Researcher: The target is an EVE domain-containing protein from Sphingomonas.

Target sequence: MAYWFLRSEPEVYGWDHLVKDKVTEWDGIRNYTARNFLKDMQVGDRAILYHSNTEKACAGVMEITRTWQPDGEKGDWASVQVKPVAPLEHHVTLAEMKAEPRLAKIEVLRQSRLSVTPVRDDEWKVLMEMAKG

Starting minibinder: SKKLPDDKYYMIENLADAIMDRFLVKFDVDEVEDFYDKRAKEAKKDLTEDAVLKFFDDVIEKMDKVGKKKGLEGYEKYINQMKEVRKLVNQ

Modeller: Every effect described here rests on a structure prediction model's score for the interface, so structures and outcomes alike are computed, not measured.

Researcher: What does Asn14Gln/Asp37Trp do to the binder?

Modeller: Predicted affinity is far lower. Originally, Asn14 in the binder's first helix hydrogen-bonds to target Asn31 and the backbone of Arg30 and Tyr32, while Asp37 in its second helix forms a salt bridge with target Arg113. The variant cannot be placed reliably, and neither edit can be blamed alone.

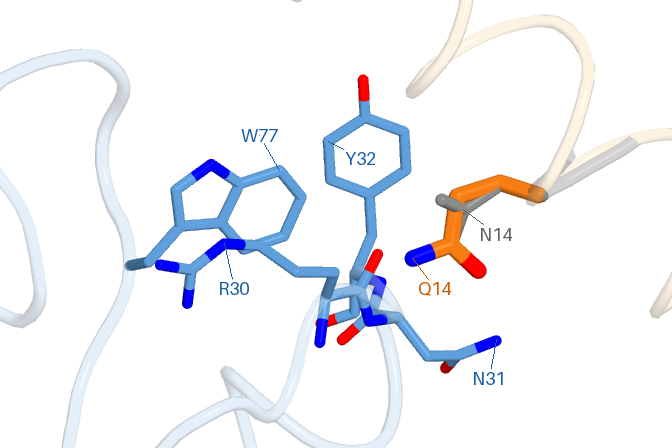
Asn14Gln overlaid on the earlier pose, with the old side chain gray, the new one orange, and target Arg30, Asn31, Tyr32 and Trp77 blue. In every panel, a dashed line is a polar contact in that particular model; the text follows the consensus of the predictions, so the two can differ.

Researcher: And Glu33Gln/Lys41His, in the second helix?

Modeller: That is a far poorer predicted binder than the start. Binder Glu33 and Lys41 form salt bridges with target Arg113 and Glu9, respectively. Largely neutral replacements would probably weaken both pairings, though the new binding geometry is uncertain.

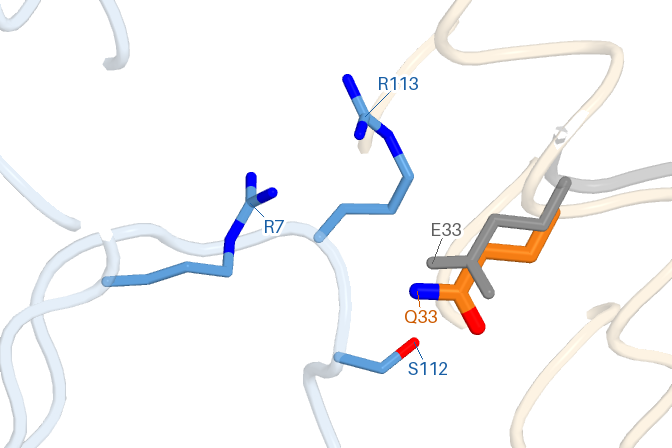
Glu33Gln beside target Arg7, Ser112 and Arg113.

Researcher: How does Tyr10Phe/Asp37His fare?

Modeller: It is far inferior to the start by the score. Tyr10, in the binder's first helix, rests against target Arg30 and Trp77. The edits remove its hydroxyl and the negative charge at position 37. Either could matter, and no dependable pose emerges.

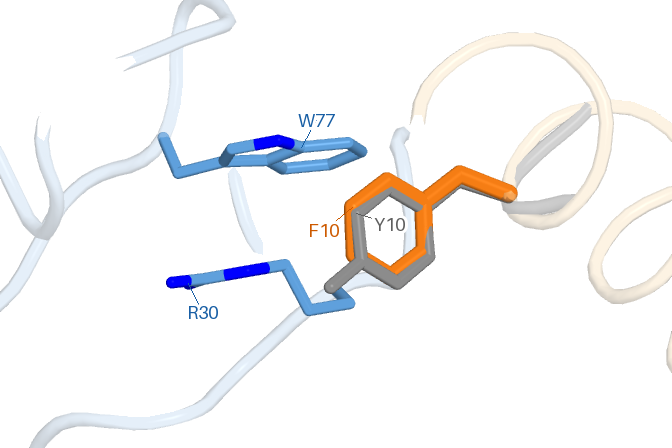
Tyr10Phe overlaid on the earlier pose, near target Arg30 and Trp77.

Researcher: What about Glu33Asp/Ala40Lys?

Modeller: Predicted affinity is about the same, so the starting design stays. Binder Asp33 keeps the salt bridge to target Arg113 and adds a backbone hydrogen bond with it, suggesting that either acid suits this site. Position 40, also in the second helix, makes no lasting contact before or after.

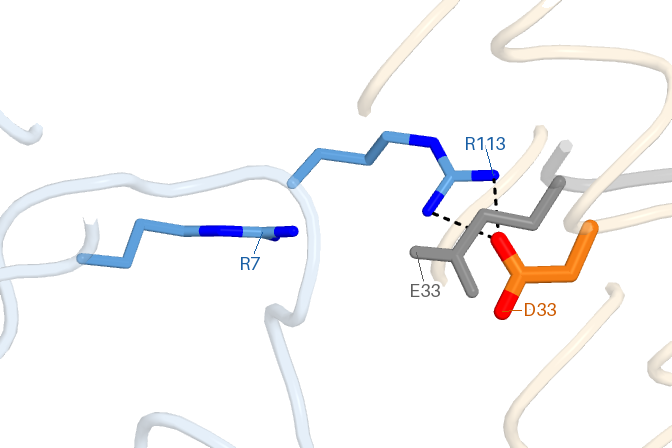
Glu33Asp with target Arg7 and Arg113.

Researcher: And Asn14Gln/Ile19Val, in the first helix?

Modeller: By the score, it is far inferior. Binder Ile19 has no stable target contact to lose, and the variant has no reliable placement. Suspicion falls on Gln14, shared with an earlier poor design, but that edit never appears alone.

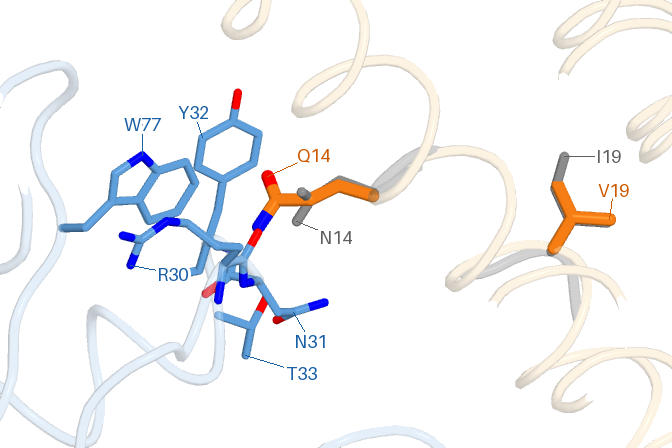
Asn14Gln/Ile19Val overlaid on the earlier pose, near target Arg30, Asn31, Tyr32 and Thr33.

Researcher: What does Asn14Glu do?

Modeller: Predicted affinity is far higher, making this the best design so far. Like asparagine, binder Glu14 lies against target Asn31 and Tyr32 and hydrogen-bonds to the Tyr32 backbone. It trades the bonds to target Arg30 and Asn31 for bonds to the backbone and side chain of Thr33. Tyr32 and Thr33 are helical, and a long carboxylate plausibly reaches their backbone NH groups well.

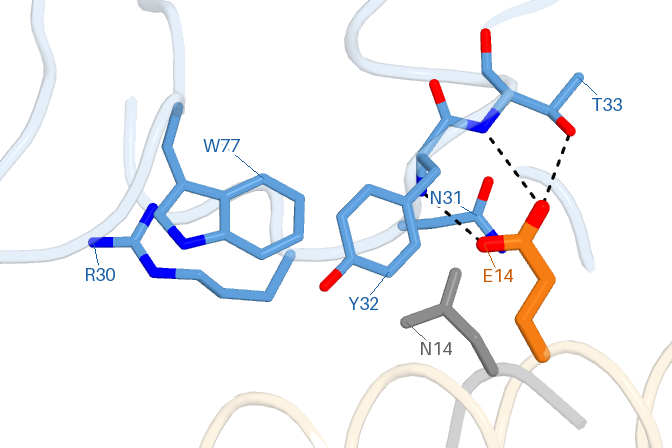
Asn14Glu among target Arg30, Asn31, Tyr32 and Thr33.

Researcher: With Glu14 kept, how does Met11Tyr/Tyr36Gln compare?

Modeller: It is a much poorer predicted binder. Position 11 in the first helix only grazes target Tyr32 either way. In the second helix, Tyr36 lies against target Arg113, which Gln36 hardly reaches. Losing that aromatic surface may be the cost, despite new salt bridges from binder Asp17, Asp30 and Asp34 to target Arg113, Lys98 and Lys56, respectively.

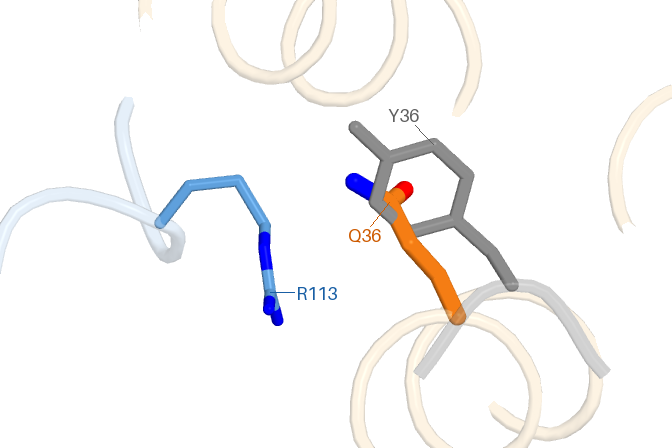
Tyr36Gln next to target Arg113.

Researcher: And Asp7Glu/Ala18Lys, in the first helix?

Modeller: This design is superior by the score, and both edits carry forward. Binder Glu7 brushes target Lys74 and Gly75 as well as Tyr32, which Asp7 already skims. Lys18 hydrogen-bonds to target Thr33, where alanine has no lasting contact, and binder Glu33 settles against target Arg113. The gain cannot be assigned to one edit.

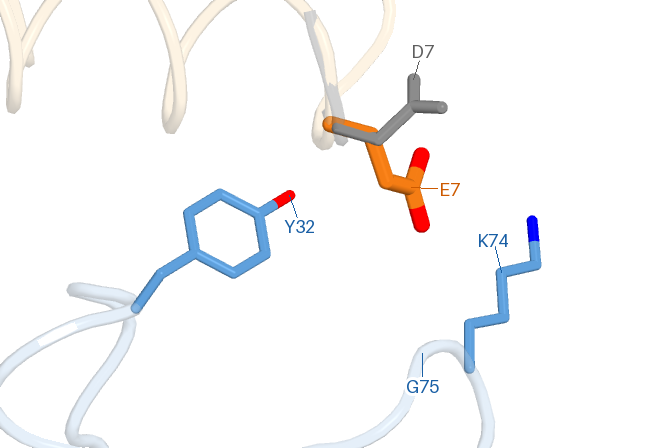
Asp7Glu near target Tyr32, Lys74 and Gly75.

Researcher: What happens with Asp37Trp alone?

Modeller: Predicted affinity is far lower than for the best design so far. Tryptophan leans on target Arg7 and Arg113, but the salt bridge to Arg113 is gone. Bulk apparently cannot replace charge here.

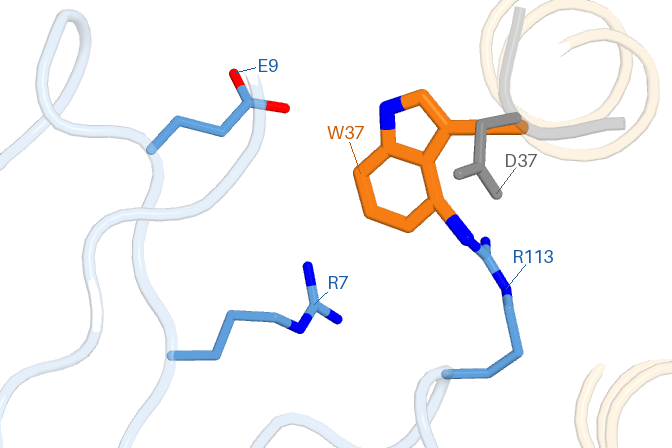
Asp37Trp with target Arg7, Glu9 and Arg113.

Researcher: And Asp21Val/Asp37Thr?

Modeller: That design is far inferior by the score. Asp21, in the binder's first helix, nestles against the target loop from Gln111 to Arg113. It hydrogen-bonds to Ser112 and the backbone of Ser112 and Arg113, and shares Arg113 with binder Asp37 as a salt bridge partner. Valine's side chain cannot make such bonds, and both charges disappear, which may explain why no trustworthy pose emerges.

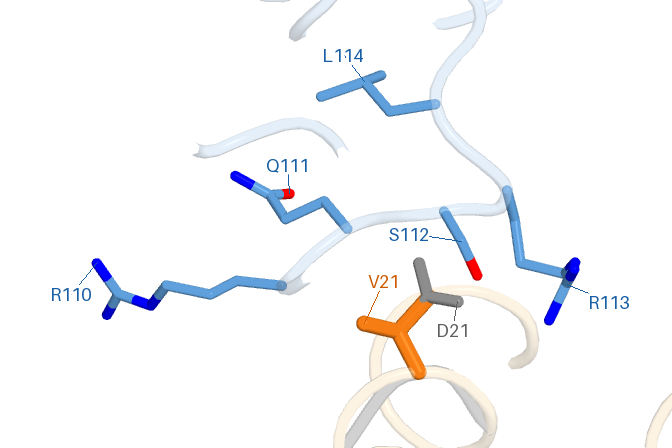
Asp21Val overlaid on the earlier pose, beside target Arg110 through Leu114.

Researcher: How about Asp17Tyr/Asp28Trp?

Modeller: It gives a far poorer predicted binder. Position 17 in the first helix touches target Arg113 with either side chain. In a binder loop, Trp28 merely rests on target Lys98, where Asp28 forms a salt bridge. Removing two acids beside basic residues is a likely cause.

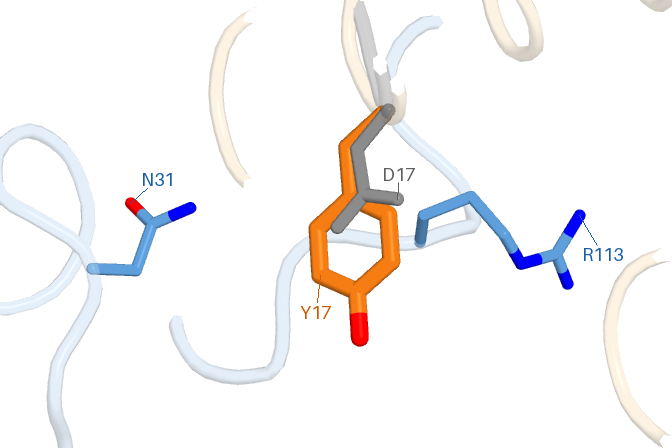
Asp17Tyr beside target Asn31 and Arg113.

Researcher: What does Asp17Glu/Leu24Tyr give?

Modeller: Much lower predicted affinity. Binder Glu17 still lies against target Arg113. Leu24 in the first helix only skims that arginine, whereas Tyr24 contacts and hydrogen-bonds to target Lys98. Binder Glu7 also gains a hydrogen bond to target Trp77, and Met20 and Glu33 add contacts with target Arg113. These gains leave the decline unexplained.

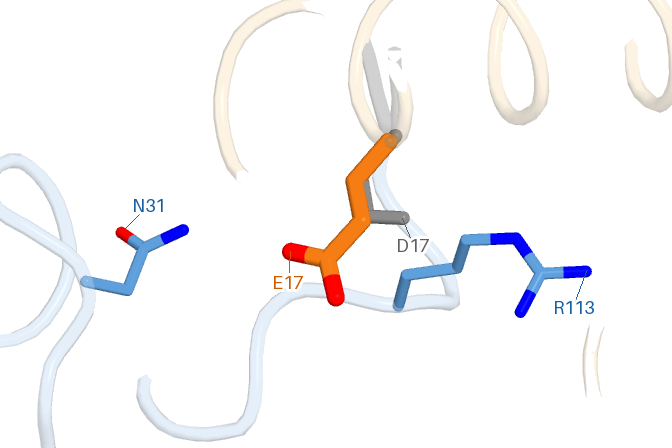
Asp17Glu beside target Asn31 and Arg113.

Researcher: And Glu13Ala/Leu47Met?

Modeller: This is a better predicted binder and becomes the best design so far. Neither position 13 in the first helix nor position 47 in a loop holds a target contact before or after, so the contacts do not explain the result.

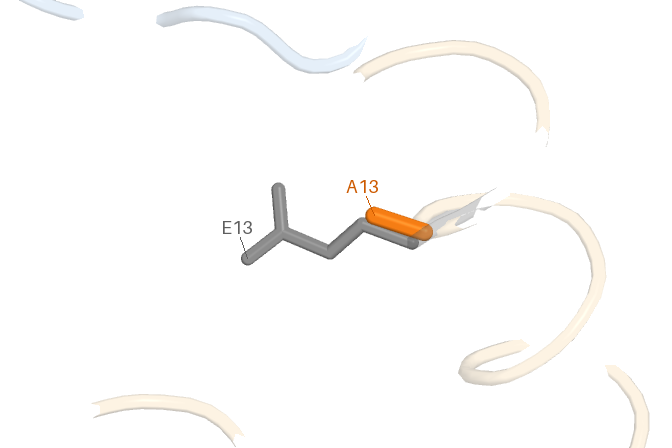
Glu13Ala, with no target residue close enough to draw.

Researcher: On that background, what does Tyr10Asp do?

Modeller: Predicted affinity is far lower. Binder Tyr10 spans target Arg30 and Trp77, while aspartate touches only Trp77. A small acid probably lacks the broad surface that suits both an arginine and an indole ring.

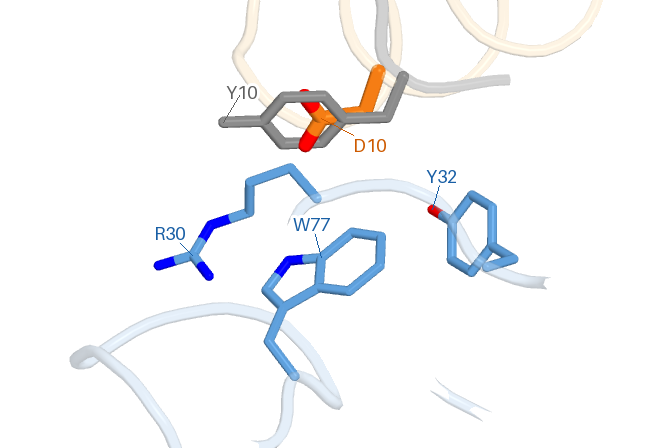
Tyr10Asp with target Arg30, Tyr32 and Trp77.

Researcher: How does Leu24Met/Lys41Gly compare?

Modeller: It is inferior by the score. Binder Met24 grazes target Arg113 just as leucine does, and Met20 gains contact there, but Gly41 loses the salt bridge to target Glu9. That loss, or glycine's tendency to loosen a helix, could be responsible, though the edits are not separated.

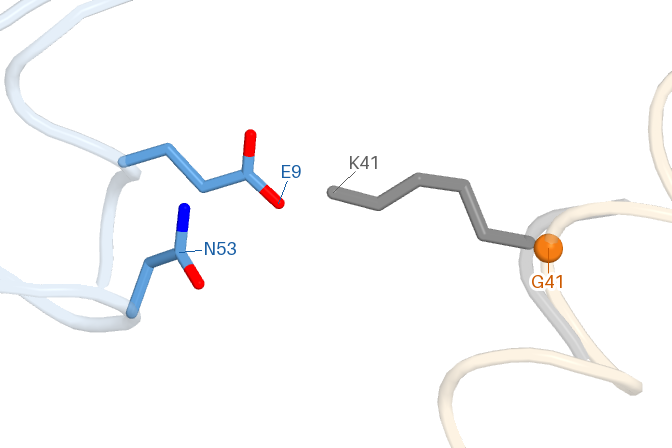
Lys41Gly near target Glu9 and Asn53.

Researcher: And Tyr10Leu/Val25Trp, in the first helix?

Modeller: The result is a far poorer predicted binder. Leu10 still meets target Arg30 and Trp77, and Trp25 extends valine's contact with target Arg110 to Leu109. Binder Lys18 regains a hydrogen bond to target Thr33 that the best design so far lacks. However, binder Asp21 loses its bond to the target Ser112 backbone, Asp28 its bridge to target Lys98, and Glu33 its packing against target Arg113. The bulky tryptophan may displace them, but Leu10 could contribute too.

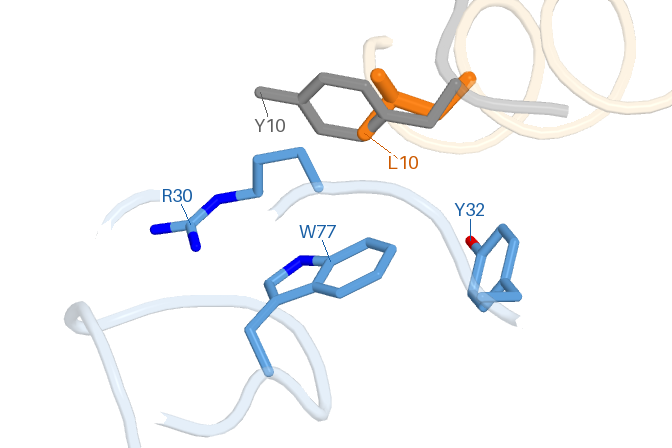
Tyr10Leu with target Arg30, Tyr32 and Trp77.

Researcher: What about Glu14Thr?

Modeller: By the score, it is far inferior. Binder Thr14 keeps the packing and backbone hydrogen bond with target Tyr32 but loses Asn31 and Thr33. A bond from binder Lys18 to Thr33 appears again without making up the difference. Threonine presumably lacks the necessary reach or charge.

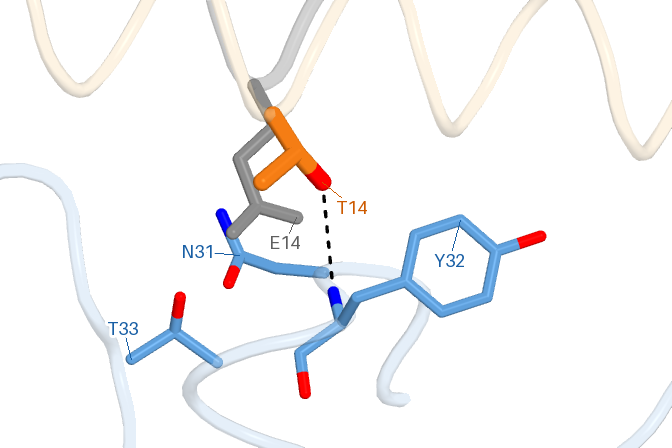
Glu14Thr beside target Asn31, Tyr32 and Thr33.

Researcher: Which design is best overall?

Modeller: The one carrying Asp7Glu/Glu13Ala/Asn14Glu/Ala18Lys/Leu47Met. Its predicted affinity is far higher than the start's, and its interface is modelled with confidence.

Final sequence: SKKLPDEKYYMIAELADKIMDRFLVKFDVDEVEDFYDKRAKEAKKDMTEDAVLKFFDDVIEKMDKVGKKKGLEGYEKYINQMKEVRKLVNQ

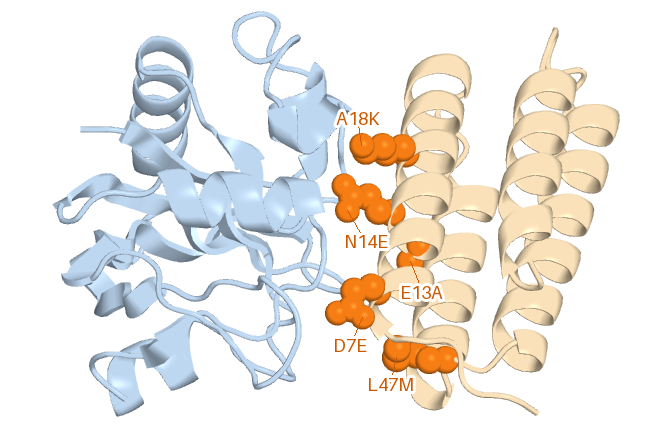
The final complex, with the target pale blue, the binder pale orange and the side chains that differ from the start as orange spheres.

Researcher: So what does this target want from a binder?

Modeller: The predictions favor glutamate at binder position 14, hydrogen-bonding to target Tyr32 and Thr33, and tyrosine at 10, against target Arg30 and Trp77. Around target Arg113, they favor acids at 21, 33 and 37, supported by Asp17 and Tyr36, with either acid apparently tolerated at 33. Binder Val25 sits against target Arg110, while Asp28, Asp34 and Lys41 pair with target Lys98, Lys56 and Glu9, respectively. The evidence is clearest at 10, 14 and 37, where single edits isolate the effect.

The predictions disfavor trading salt bridges for neutral or bulky side chains, shortening Glu14, or replacing Tyr10 with a small acid. Extra contacts alone are a poor guide, since several designs gain them while predicted affinity falls.